Researcher: The target is the sulfur carrier protein ThiS from Micrococcales. Its site spans several strands, neighbouring loops, a short stretch of helix and the C-terminal tail.

The target sequence is: MTDREHPPTIVLNGEHHELPGATSALDLIADVTGRELQTDGTPADGGRLGIALAVDGEVIRRGAWSGFALADGHTVDIVTAVQGG

The starting minibinder, 93 residues long, is: NNLTPREQRRFDRRAVRETRRDLRQLLREAQQSEDLDTIGQRIAEVQLRVLNFLTRMKNPRKRLIVIRLTERYMRRVGRIVRQKEEEQRRRQQ

How are its variants compared?

Modeller: All structures and outcomes here are computed rather than measured, with each edit's effect inferred from how a model rates the predicted interface. Each design is compared with the template, meaning the best design so far.

Researcher: What does G to E at position 40 do?

Modeller: The predicted effect is negative. G40, in the binder's second helix, only grazes target G50 and A81. With glutamate the model cannot place the binder reliably, so there are no new contacts to explain the result.

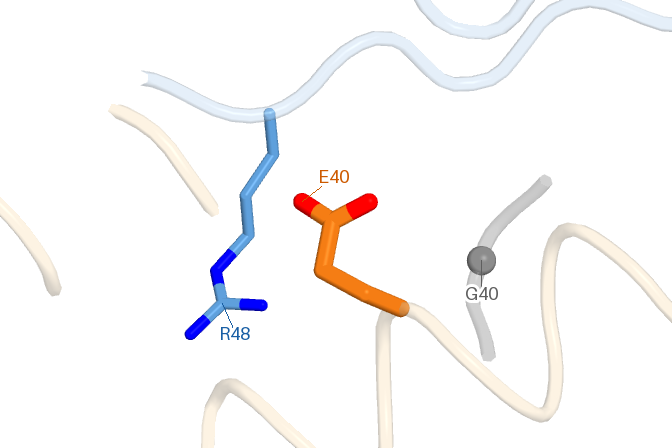
G to E at position 40 with target R48, showing the old side chain in gray, the new one in orange and the target in blue. Each close-up shows one of several predicted models, with close polar atoms joined by dashes; some don't hold up in repeat predictions, and the text doesn't count them.

Researcher: And Q to F at position 41?

Modeller: That design is less likely to bind, by the model. Binder Q41 hydrogen-bonds to the backbone of target I51 and rests against target R62. Phenylalanine's side chain cannot make that bond, but its pose is too uncertain to establish a cause.

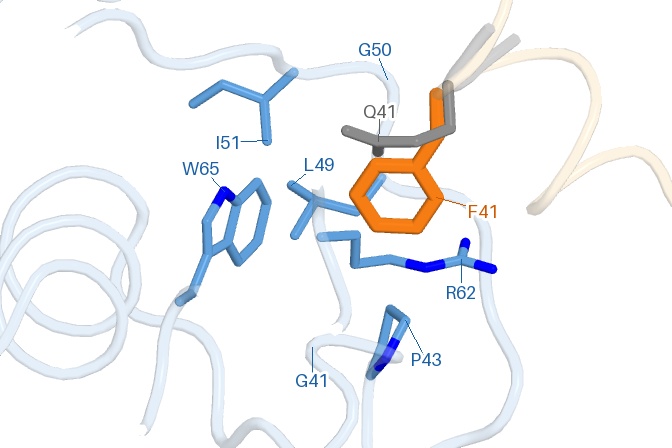
Q to F at position 41, with target I51, R62 and W65.

Researcher: What about R to K at position 49?

Modeller: The prediction is essentially unchanged, so the template stays. Arginine lies against target V59, while lysine keeps the charge but only brushes it, suggesting that this contact matters little. Binder E85 also stops packing against target R48.

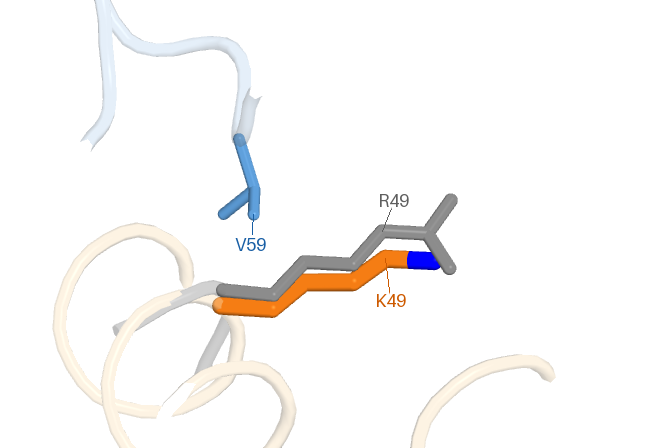
R to K at position 49, with target V59.

Researcher: How does Q to I at position 41 fare?

Modeller: It has a negative predicted effect. Glutamine's contacts with target I51 and R62 give way to an uncertain pose. Isoleucine is nonpolar and branches near the backbone, though whether either matters here is unclear.

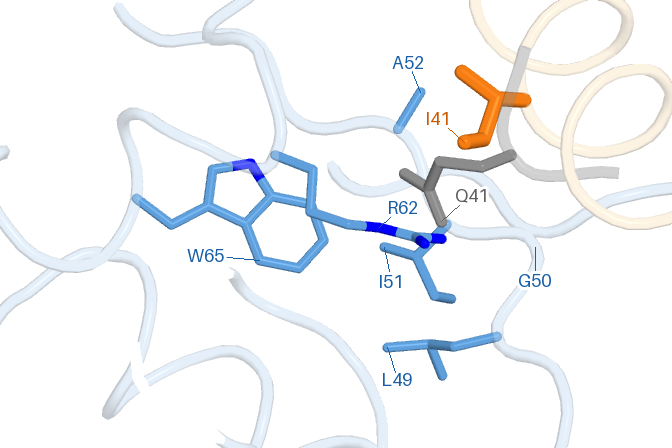
Q to I at position 41, with target I51, A52 and R62.

Researcher: And Q to S at position 41?

Modeller: Binding is about as likely as before, by the model, and the template keeps glutamine. Serine has no consistent target contact and the binder sits differently, so the bond to target I51 may be dispensable in another pose.

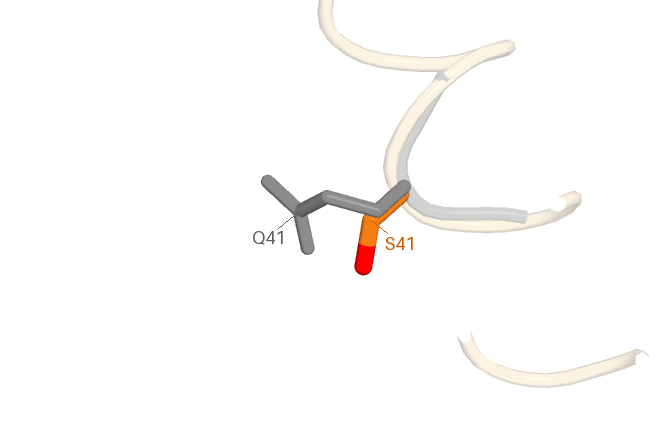
Q to S at position 41, with the old binder laid onto the new pose and no target residue close enough to draw.

Researcher: What comes of E to D at position 85?

Modeller: The predicted effect is neutral, and the edit is left out. This third-helix residue keeps its salt bridge to target R48 when shortened, but loses its packing there. Binder Q47 also loses its bond to the backbone of target V82. The charge may be enough at position 85.

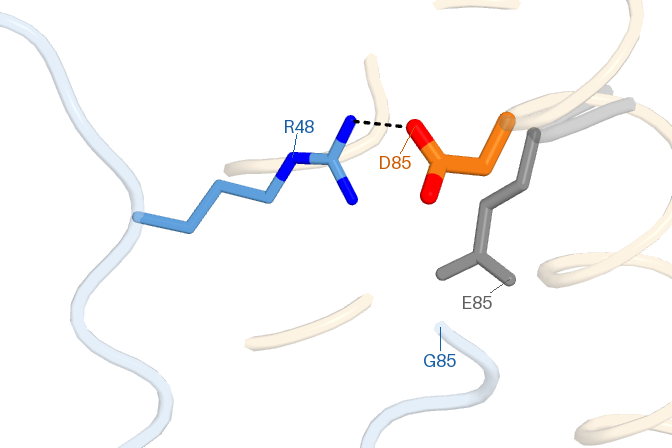
E to D at position 85, with target R48 and G85.

Researcher: What about N to S at position 52?

Modeller: The model sees no real difference, so the template stands. Asparagine, in the second helix, touches target G57 and hydrogen-bonds to its backbone. Serine hardly reaches it, which suggests that the bond adds little.

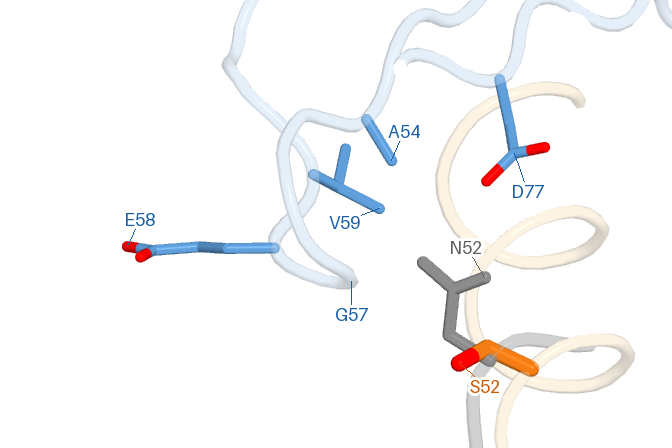
N to S at position 52, with target A54, G57 and V59.

Researcher: And N to L at position 52?

Modeller: The predicted effect is large and positive, and this design becomes the template. Leucine gives up the hydrogen bond but still sits against target G57. A nonpolar side chain may suit the area near target A54 and V59 because it is cheaper to shield from water than an amide, though the contacts alone don't explain so large a gain.

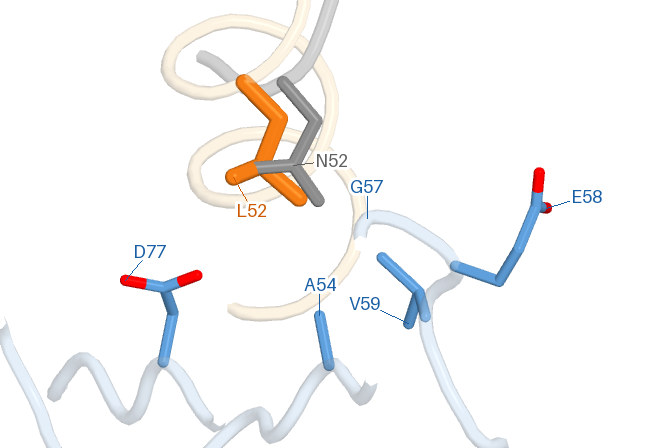
N to L at position 52, with target A54, G57 and V59.

Researcher: With binder L52 in place, what does G to E at position 40 do?

Modeller: The design is more likely to bind, by the model, so E40 joins L52 in the template. Where glycine made only glancing contact, glutamate forms a salt bridge with target R48, lies against G50 and hydrogen-bonds to Q83. Binder I43 also gains contact with target Q83. The same edit was unfavorable earlier, so L52 may settle the pose enough for glutamate to find these partners.

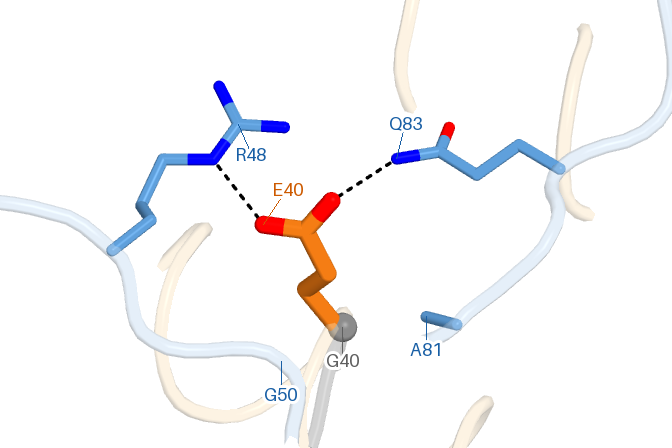
G to E at position 40, with target R48, G50, A81 and Q83.

Researcher: How about L to M at position 36?

Modeller: Its predicted effect is negative. Both side chains lean on target R48 from the second helix, but binder I43 loses contact with target Q83. The more flexible methionine may support the pose less well.

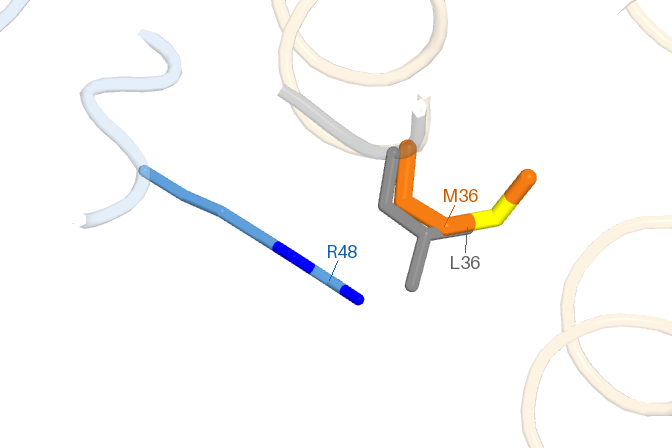
L to M at position 36, with target R48.

Researcher: And L to S at position 36?

Modeller: By the model, binding becomes less likely. Serine scarcely reaches target R48, where leucine was packed. Binder I43 loses target A81 and Q83, and binder R82 no longer rests on target G85, although binder Q47 gains target A81. The small side chain may loosen the hold on the tail indirectly.

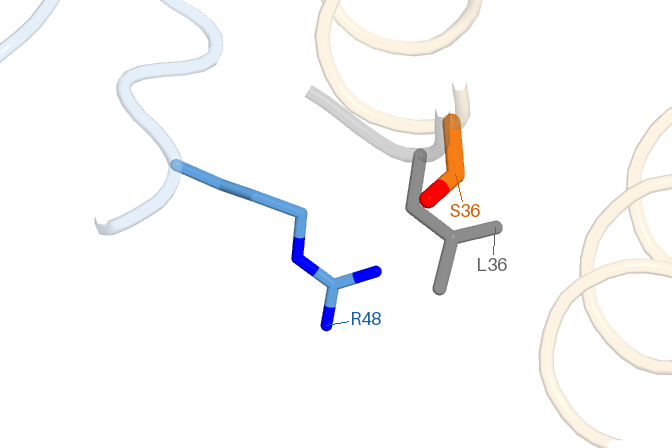
L to S at position 36, with target R48.

Researcher: What happens with D to W at position 37?

Modeller: The predicted effect is strongly negative. Aspartate touches target R48, hydrogen-bonds to the backbone of L49 and forms a salt bridge with R62. Tryptophan lies against target T42, R48 and R62 without those polar bonds, and binder I43 loses target Q83. Bulk apparently cannot replace a well-placed carboxylate.

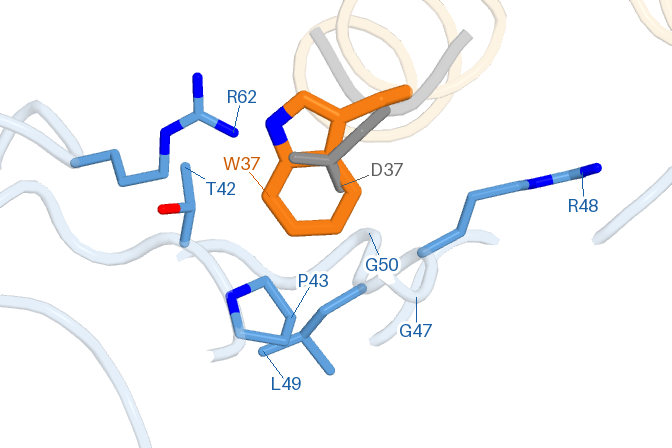
D to W at position 37, with target T42, R48, L49 and R62.

Researcher: What about Q to L at position 47?

Modeller: This design is less likely to bind, according to the model. Glutamine rests against target V82 and bonds to its backbone, whereas leucine finds no lasting contact. Binder I43 and R82 also lose contacts along target Q83 to G85, so the amide probably helps position the tail.

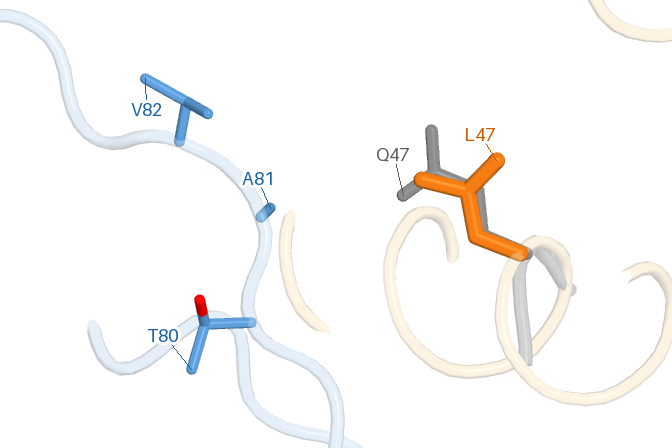
Q to L at position 47, with target T80, A81 and V82.

Researcher: And L to Q at position 36?

Modeller: The effect is predicted to be negative. Glutamine meets target R48 as leucine does, so the contacts don't explain it. A preference for leucine's branched, nonpolar shape would fit the methionine and serine results too.

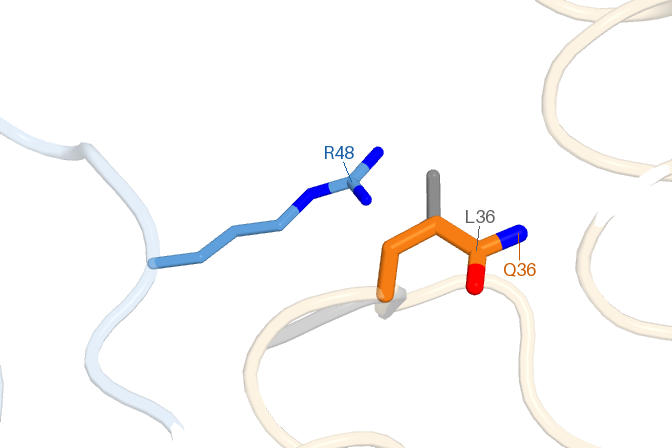
L to Q at position 36, with target R48.

Researcher: How does E to Y at position 40 fare?

Modeller: The model makes binding less likely. Tyrosine keeps a hydrogen bond to target Q83 and lies against R48, but loses the salt bridge and the contact with target G50. The missing negative charge is a plausible cause.

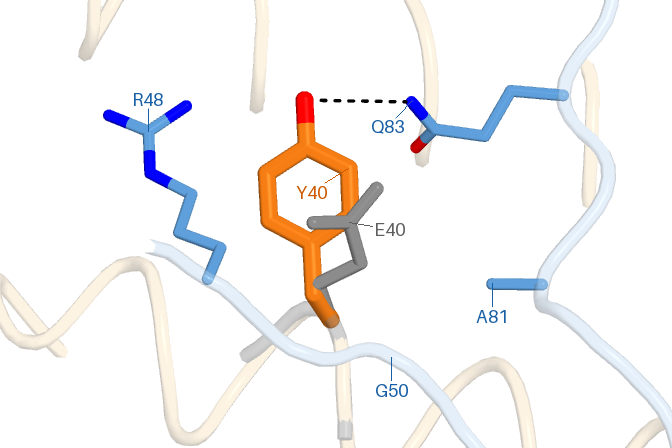
E to Y at position 40, with target R48, G50 and Q83.

Researcher: And E to K at position 40?

Modeller: That design is far less likely to bind, by the model. Glutamate's contacts disappear, lysine brings a positive charge close to target R48, and the pose changes. Repulsion probably explains why this costs more than tyrosine.

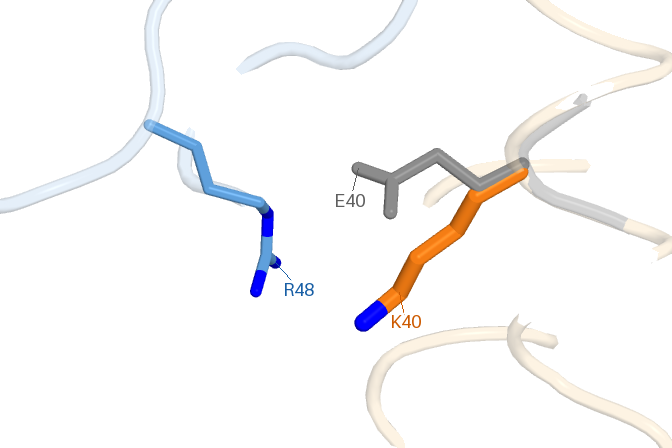
E to K at position 40, with target R48 and the old binder laid onto the new pose.

Researcher: What does Q to Y at position 41 do?

Modeller: The predicted effect is neutral, so glutamine stays. Tyrosine still rests on target R62 and bonds to its backbone instead of that of I51. Binder D37 gains contact with target P43 and binder T38 bonds to target R62, while binder E45 and R82 lose packing against target A52 and G85, respectively. These changes may cancel out.

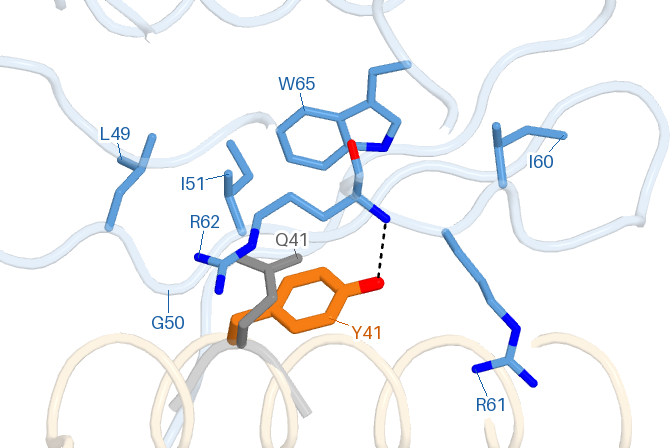
Q to Y at position 41, with target I51, R62 and W65.

Researcher: What about E to L at position 45?

Modeller: A negative effect is predicted. Glutamate touches target A52 and V59 and hydrogen-bonds to the backbone of R62, while leucine retains only A52. Binder R82 also loses its packing against target G85. This position seems to need reach and a hydrogen-bond acceptor.

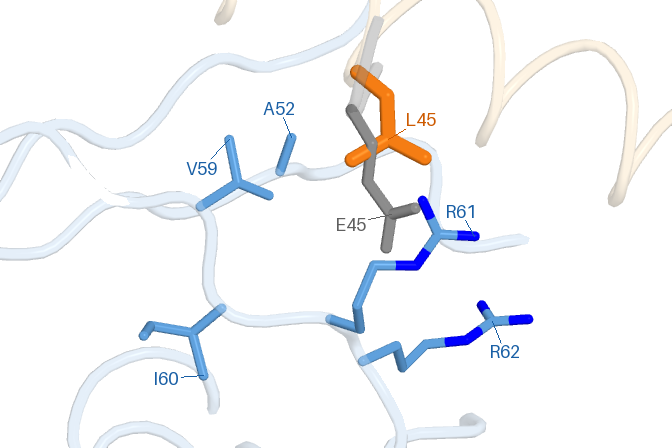
E to L at position 45, with target A52, V59 and R62.

Researcher: And T to W at position 38?

Modeller: Predicted binding is about the same, and the template keeps threonine. Both residues merely skim target R62, so the larger ring seems to find little to engage.

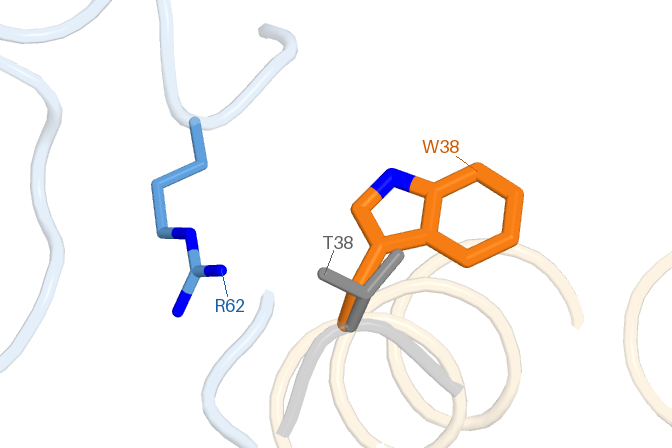
T to W at position 38, with target R62.

Researcher: Which design is best overall?

Modeller: It is the one with N to L at position 52 and G to E at position 40. By the model, it is far more likely to bind than the start, and its interface is predicted with confidence.

Its sequence is: NNLTPREQRRFDRRAVRETRRDLRQLLREAQQSEDLDTIEQRIAEVQLRVLLFLTRMKNPRKRLIVIRLTERYMRRVGRIVRQKEEEQRRRQQ

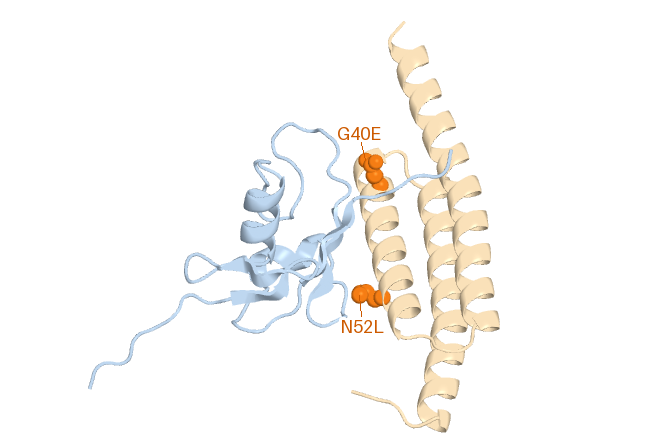
The whole final complex, with the target in pale blue, the binder in pale orange and the side chains changed from the start as orange spheres.

Researcher: What does this target want from a binder?

Modeller: The predictions favor a helix with acidic side chains facing the target's arginines: binder D37 with target R62, and binder E40 with target R48, the latter helpful only once L52 is present. They favor leucine at binder positions 36 and 52, and side chains that bond to the target's backbone at E45 and Q47. Binder I43, A44 and L48 supply nonpolar contacts, though no edit tests them.

Binder positions 38, 49 and 85 tolerate the edits tried. Position 41 accepts serine or tyrosine but not phenylalanine or isoleucine, hinting at a need for a polar group, although tyrosine is judged on a different template. The predictions argue against leucine at binder positions 45 and 47, and most strongly against tryptophan at 37 or a positive charge at 40.